Q: The target is a bacterial PIN domain-containing protein: MKIVLDTCALIWWSLDPDKLSQSAKDVCHQMETKKNGLVPSISLWEIAIKIKNKKLDLGVDINKYVASLKKSSVVRIVPIDEDLWLESVKLAWDHRDPVDRVVVALAISHQASIITADREIRNFYSDVIW

The starting antibody Fv, numbered sequentially along each chain, is: VH: QVQLQESGPGLVKPSETLSLTCTVSGFVSWEDLWHWVRQAPGKGLEWLGVITHLELPRYNTPFTSRLTISVDTSKNQFSLKLSSVTAADTAVYYCARSYSGSFDHWGQGTLVTVSS VL: EIVLTQSPDFQSVTPKEKVTITCRASQSVDDDLHWYQQKPDQSPKLLIKHASELVSGIPSRFSGSGSGTDFTLTINSLEAEDAATYYCQQSEERPYTFGQGTKLEIK

Co-folded model of the target and the binder:
């Protein structure tokens, strides 16, 4: 019903769909119609910090990027409340990346599939699309 | 099946804005990338930029201050505006689609001459 | 920015000969390297995608090879209609870039 994108999937869907797997493209096609995508707000923090550290180049101002995401309405940028933060810590998963943990916690809370190429997420969460 | 066609003035005066439109017919998908590429007479191909279905453009570095790429989804069109043109901007301008990184469909190209 | 350097810039060739054109990238592009043919007053035409994948409808005398930084386009038995300019292009990173071109002419 809901689809969660991790940070890389979000970037690829929005800016470089050629990098998505065919399975991910097929699900994104449905997401475009159903407007049922979710992105945790921490993914925007991850994008911003990677730009600052010169590990990522969006090619567009990040504020314009966020505005375009909101305008499309295909994905909703989900704020992270205290319950979601605490659930992300409680995951029985030894992976330390807080962005990955919040992505998974968000997906669990919505009984959603995750679009991700990340091996750590794919090894932990059963309903992954790649 | 996808077809692209460039349109716009063939002559532009120096310092003015070059403006072109690419009309797309056939199947159009959110996953297609829409590009502008140019070729100065007797020279090679130069990538100008791309736009996605979210109307997010990306430009080649030398053009970031002068180039605007936009899309009108209601008309299946995307456009190029290049400001402050000089004779160096005289070229054949192509619109193209990419899929998986390669340009598999091209317009026929349109010559734009920058001259007084 | 990834620079693509083709060799040779120009070659005059006899029909039925084997022709080899090279493209060298300034850094690895994995297999994200594509080849185009452009005849005078025409749009470029995609021949080979992802280094070695022949595009449907392109004659089998065309082939591509390589990965990383060194790539080759081969025409096994040149036809007169193959007189054109050939370009490589990378899609590993933006900006997408093209080689400077290799012009083939018939002797």
């Amino acid at each position: 019903m809901k689809i969660v994108l991790d940070t890389c999937a979000l970037i690829w869907w929005s800016l470089d769909p050629d990098k998505l797997s065919q399975s991910a493209k097929d699900v994104c096609h449905q997401m475009e119609t159903k407007k049922n995508g979710l992105v945790p707000s921490i993914s925007l923090w991850e994008i911003a910090i990677k730009i600052k550290n010169k590990k990522l180049d969006l090619g567009v101002d990040i504020n314009k990027y966020v505005a375009s995401l909101k305008k499309s309405s295909v994905v909703r940028i989900v704020p992270i409340d205290e319950d979601l933060w605490l659930e992300s810590v409680k995951l029985a998963w030894d992976h330390r990346d807080p962005v990955d943990r919040v992505v998974v916690a968000l997906a669990i809370s919505h009984q959603a599939s995750i679009i991700t190429a990340d091996r750590e997420i794919r090894n932990f969460y059963s309903d992954v699309i790649w | 099946q996808v077809q692209l066609q460039e349109s716009g003035p063939g002559l532009v005066k120096p310092s003015e804005t070059l403006s072109l439109t690419c009309t797309v017919s056939g199947f159009v998908s959110w996953e297609d990338l829409w590009h502008w590429v140019r070729q100065a007479p007797g020279k090679g191909l130069e990538w100008l930029g791309v736009i996605t279905h979210l109307e997010l453009p990306r430009y080649n570095t030398p053009f970031t201050s002068r180039l605007t790429i936009s899309v009108d989804t209601s008309k299946n069109q995307f456009s190029l505006k290049l400001s402050s043109v000089t004779a160096a901007d005289t070229a054949v301008y192509y619109c193209a689609r990419s899929y998986s990184g390669s340009f598999d469909h091209w317009g026929q190209g349109t010559l734009v001459t920058v001259s007084s | 920015e990834i620079v693509l350097t083709q060799s040779p810039d120009f070659q005059s060739v006899t029909p039925k000969e084997k022709v080899t054109i090279t493209c060298r990238a300034s850094q690895s592009v994995d297999d994200d390297l594509h080849w185009y043919q452009q005849k005078p007053d025409q749009s470029p035409k995609l021949l080979i995608k992802h280094a070695s994948e022949l595009v449907s409808g392109i004659p089998s005398r065309f082939s591509g090879s390589g990965s990383g930084t060194d790539f080759t386009l081969t025409i096994n038995s040149l036809e007169a209609e193959d007189a054109a300019t050939y370009y490589c292009q990378q899609s590993e990173e933006r900006p997408y870039t093209f080689g400077q071109g290799t012009k083939l002419e018939i002797k």

A: All structures and effects on binding here come from computational prediction, not measurement.

Q: What does heavy-chain H53->F / heavy-chain S100->V / light-chain R94->S do in the first round?

A: Predicted affinity falls sharply. In the starting baseline, H53 hydrogen-bonds to target E32, and the S100 backbone to target D18. R94 forms a salt bridge with target D16 and bonds to the backbone of target L15. The variant cannot be placed reliably. Losing the histidine and arginine bonds may explain the fall, but no single change can be blamed.

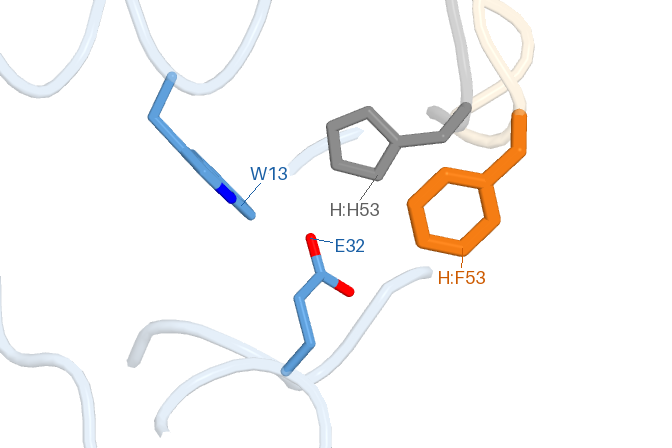
Heavy-chain H53->F is overlaid on the baseline pose, with the old side chain gray, the new one orange, and target W13 and E32 blue. Only one of the repeated predictions is pictured each time, with dashes for its possible hydrogen bonds; only those that persist from model to model count as bonds in the text.

Q: What about heavy-chain W30->Y / P57->T / S100->D?

A: It ranks far lower, with no dependable binding geometry. W30 normally lies against target W13, P17, L20, K25, C28, H29 and E32, while P57 only grazes the target. Tyrosine may cover that broad patch less well, and aspartate at 100 could repel target D18.

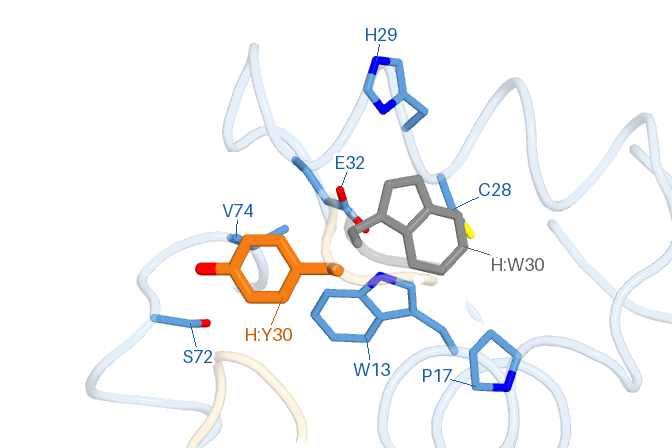
Heavy-chain W30->Y is shown with target W13, P17, C28, H29 and E32.

Q: And heavy-chain L56->V alone?

A: That is computed to be strongly unfavorable. L56, in CDR-H2, nestles against target L15, Y65 and S68. The variant's placement is uncertain, but valine, though also hydrophobic, is shorter and branches closer to the backbone, so it probably cannot reach as far.

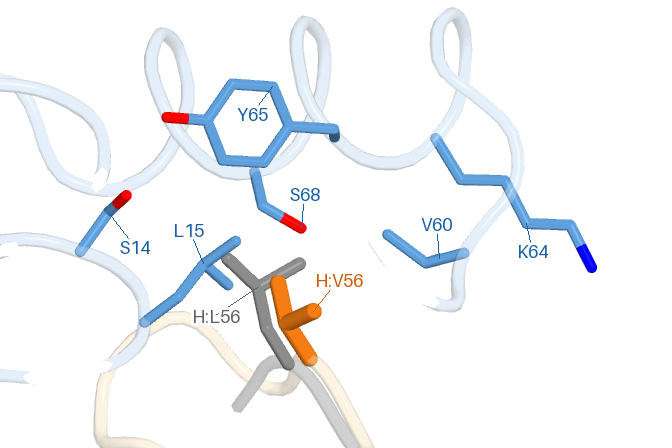
Heavy-chain L56->V is shown with target L15, Y65 and S68.

Q: How does heavy-chain L56->D / heavy-chain G101->E / light-chain Y96->D fare?

A: Predicted affinity falls steeply, and no reliable complex emerges. Aspartate puts a charge where L56 meets a largely hydrophobic surface. The G101 backbone bonds to target D18 and Y96 skims target D16 and D18, so the other new acids could face repulsion.

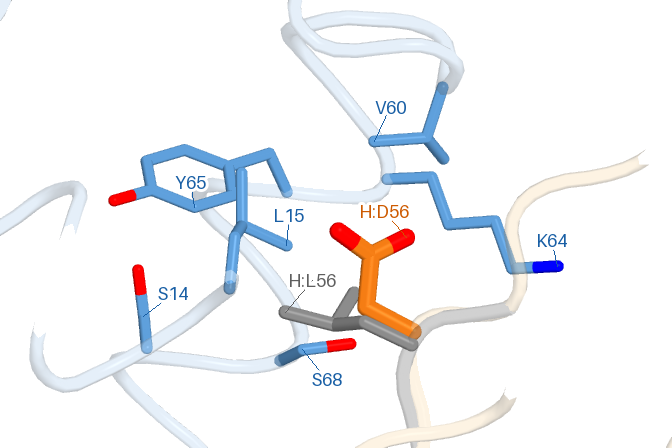
Heavy-chain L56->D is overlaid on the baseline pose near target L15, Y65 and S68.

Q: What happens with heavy-chain W30->V?

A: The design ranks far lower. Its new contacts are uncertain, but this round isolates the CDR-H1 tryptophan. A small valine presumably cannot span the surface from target W13 to E32 as the large indole ring does.

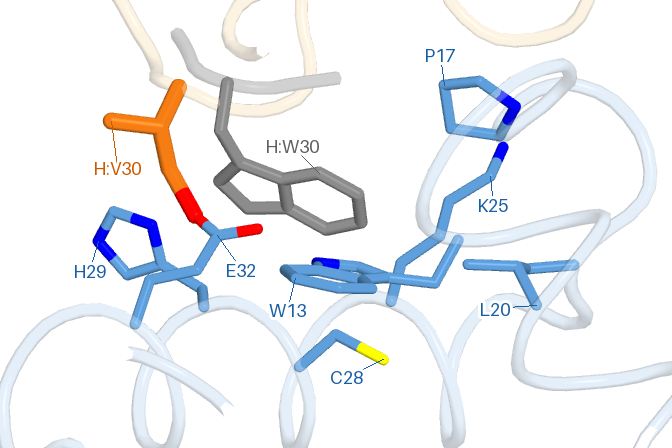
Heavy-chain W30->V appears among target W13, P17, L20, K25, C28, H29 and E32.

Q: What about heavy-chain S98->Q / heavy-chain G101->N / light-chain E92->L?

A: Predicted affinity rises sharply, and all three changes enter the baseline. In CDR-H3, S98 only brushes target D18, whereas the longer Q98 hydrogen-bonds to it. N101 keeps glycine's backbone bond to that aspartate and adds packing. Light-chain 92 goes from faint contact to a backbone bond with target K19, and heavy-chain E55 gains a salt bridge with target K71. Neutral amides plausibly suit the target's aspartate, though the credit cannot be divided.

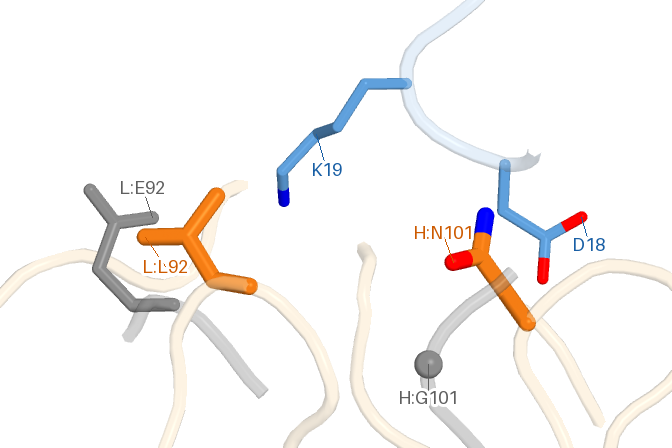
Heavy-chain G101->N / light-chain E92->L is shown with target D18 and K19.

Q: And light-chain D32->L?

A: It is computed to be favorable and is carried forward. D32, in CDR-L1, has only marginal contact with target K19, and leucine has no consistent target contact, so the contacts do not explain the gain.

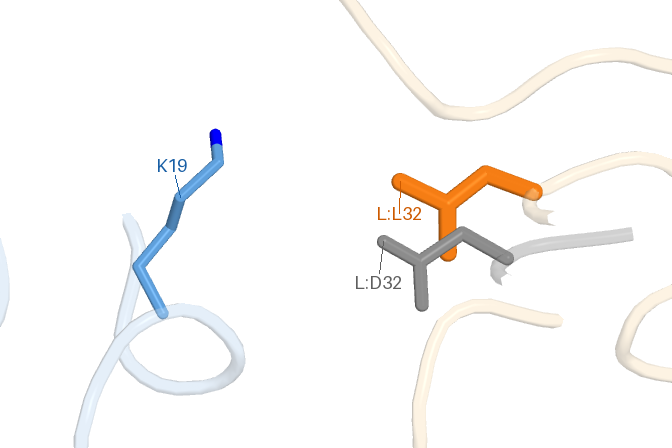
Light-chain D32->L is shown with target K19.

Q: What does the reversal, light-chain L92->E, do?

A: Predicted affinity is essentially unchanged, and the baseline keeps leucine. In this comparison L92 only grazes target K19, while glutamate bonds to it through the backbone, and light-chain R94 adds packing against target D16. A backbone bond needs no particular side chain, which may explain the tolerance. It also suggests that the earlier triple change owes more to its heavy-chain pair.

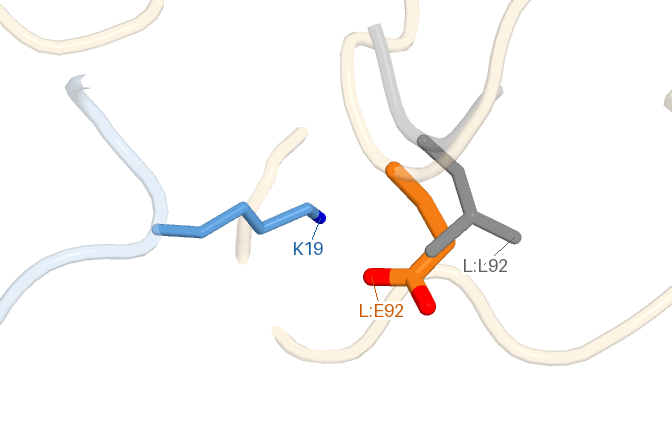
Light-chain L92->E appears beside target K19.

Q: How about heavy-chain T52->Y / heavy-chain H53->K / light-chain R94->M?

A: This ranks lower. T52 hydrogen-bonds to the backbone of target S14, while tyrosine only rests against target S14, L15 and P17. K53 forms a salt bridge with target E32 but lacks histidine's contact with target W13. M94 loses arginine's bonds, and heavy-chain W30 loses its packing with target W13, P17 and L20. The new contacts apparently fail to repay those losses.

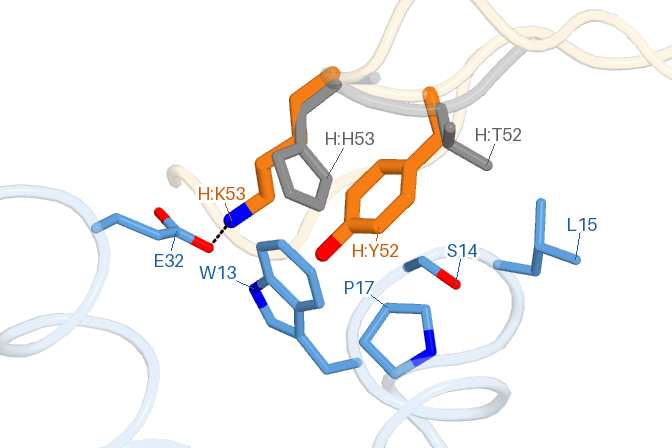
Heavy-chain T52->Y / H53->K is shown with target W13, S14, L15, P17 and E32.

Q: What comes of heavy-chain P57->L / heavy-chain N101->F / light-chain R94->N?

A: A large fall in predicted affinity. Position 57 stays at the fringe, and F101 keeps the backbone bond to target D18 while extending its packing to target K19. N94, however, has no stable contact. Heavy-chain R58 also switches its salt bridge from target D57 to D16. Losing R94 is a plausible cause, but this round does not isolate it.

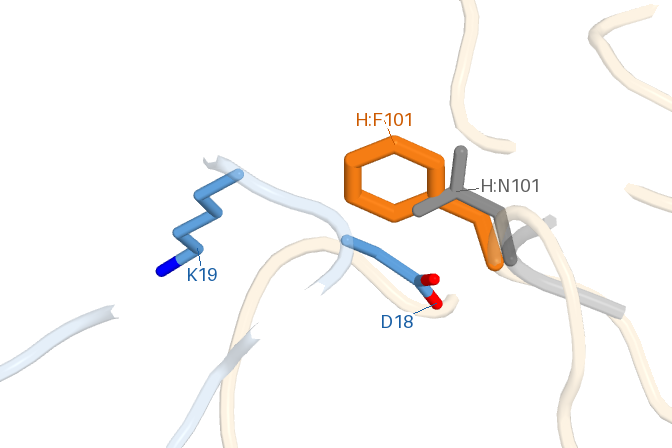
Heavy-chain N101->F is shown with target D18 and K19.

Q: And heavy-chain Y99->L?

A: It ranks about level with the baseline, so tyrosine stays. Either residue makes only glancing contact with target D18, suggesting that the ring contributes little to the interface.

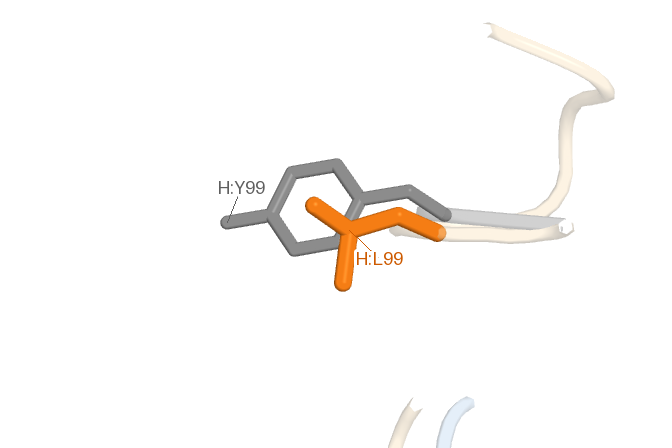
Heavy-chain Y99->L is shown with no target residue near enough to draw.

Q: What about heavy-chain E31->Y / heavy-chain N101->S / light-chain L92->E?

A: The combination is computed to be strongly unfavorable. E31 forms a salt bridge with target K25 in this baseline, which tyrosine trades for packing against target P17. S101 keeps the backbone bond to target D18 but loses asparagine's packing. Heavy-chain T52, E55 and R58 also lose their bonds to target S14, K71 and D57, respectively. Position 92 stays peripheral and its change is neutral alone, so the heavy-chain changes are the likelier cause.

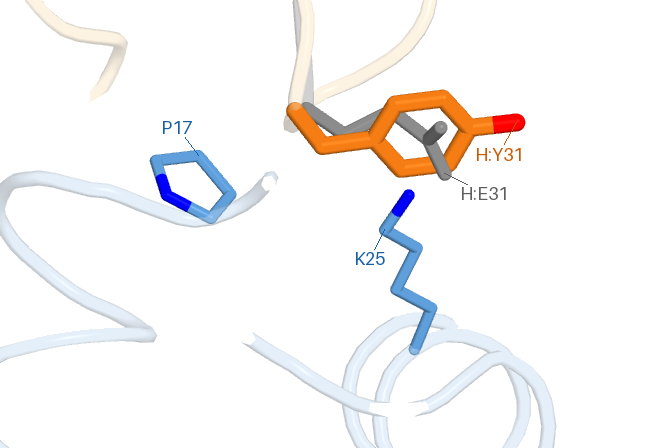
Heavy-chain E31->Y is shown with target P17 and K25.

Q: How does heavy-chain R58->Y fare?

A: Predicted affinity rises, and tyrosine joins the baseline. Arginine makes a salt bridge and a backbone-directed hydrogen bond with target D57 and touches target G59. Tyrosine hydrogen-bonds to target D57 and lies along the target loop at D57, L58 and G59. Broader packing with a retained polar bond seems to outweigh the lost charge pair.

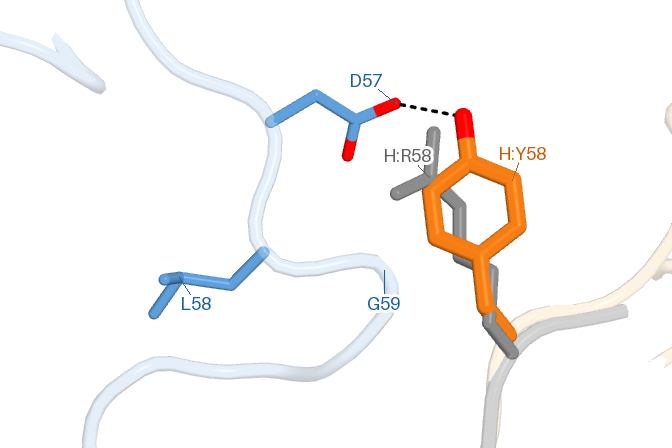
Heavy-chain R58->Y is shown with target D57, L58 and G59.

Q: What does light-chain R94->I do?

A: It ranks far lower. Isoleucine's nonpolar side chain can replace neither the salt bridge with target D16 nor the bond to the target L15 backbone. Heavy-chain Y58 also loses hold of target D57, and heavy-chain P57 of target V60, so this CDR-L3 arginine may help seat the neighboring loop.

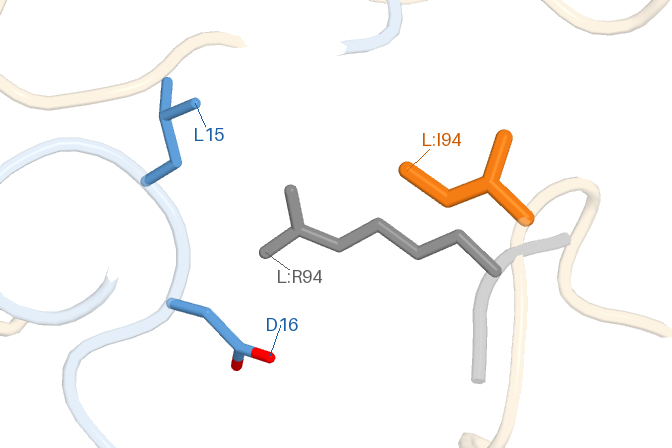
Light-chain R94->I is shown with target L15 and D16.

Q: And light-chain R94->Y?

A: Predicted affinity falls, so arginine stays. Tyrosine preserves the bond to the target L15 backbone and leans on target D16, but offers no positive charge. Contacts also shift in CDR-H1, where W30 gains a bond to target H29 but loses packing with target L20 and K25. Every replacement tried at 94 removes the charge, consistent with the salt bridge mattering.

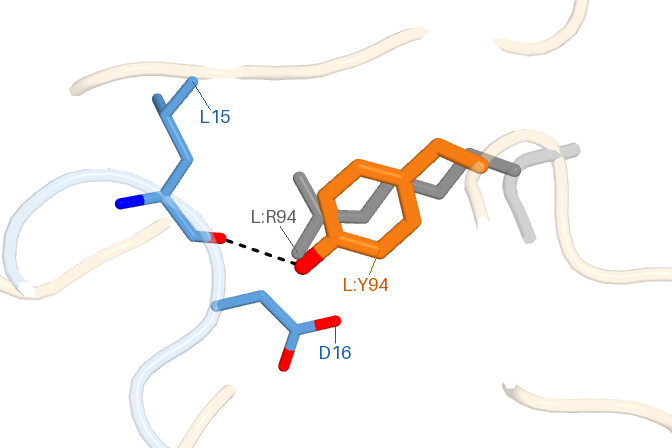
Light-chain R94->Y appears beside target L15 and D16.

Q: Which design ranks highest overall?

A: The one carrying heavy-chain R58->Y / S98->Q / G101->N and light-chain D32->L / E92->L. It ranks far higher than the start, and its interface is predicted with confidence.

Its sequence is: VH: QVQLQESGPGLVKPSETLSLTCTVSGFVSWEDLWHWVRQAPGKGLEWLGVITHLELPYYNTPFTSRLTISVDTSKNQFSLKLSSVTAADTAVYYCARQYSNSFDHWGQGTLVTVSS VL: EIVLTQSPDFQSVTPKEKVTITCRASQSVDDLLHWYQQKPDQSPKLLIKHASELVSGIPSRFSGSGSGTDFTLTINSLEAEDAATYYCQQSLERPYTFGQGTKLEIK

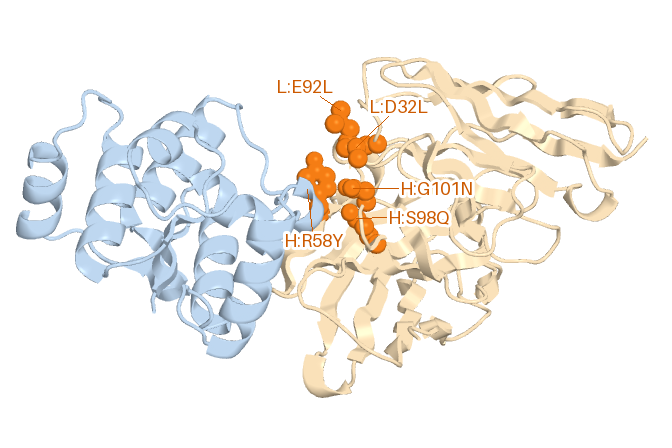
The whole final complex shows the target in pale blue, the binder in pale orange, and side chains that differ from the start as orange spheres.

Q: What does this target want from a binder?

A: The predictions favor a large tryptophan at heavy-chain 30 across the target's W13 patch, leucine at heavy-chain 56 against target L15 and Y65, and arginine at light-chain 94 paired with target D16. They prefer tyrosine at heavy-chain 58 along the target's D57 loop and, for unclear reasons, leucine over aspartate at light-chain 32. On evidence from combined changes only, they also favor neutral amides at heavy-chain 98 and 101 around target D18, and keeping heavy-chain E31, T52 and H53.

Heavy-chain 99 and light-chain 92 tolerate the alternatives tried. The predictions argue against shrinking the two hydrophobic anchors, removing the charge at light-chain 94 and, more tentatively, placing acids near target D16 and D18.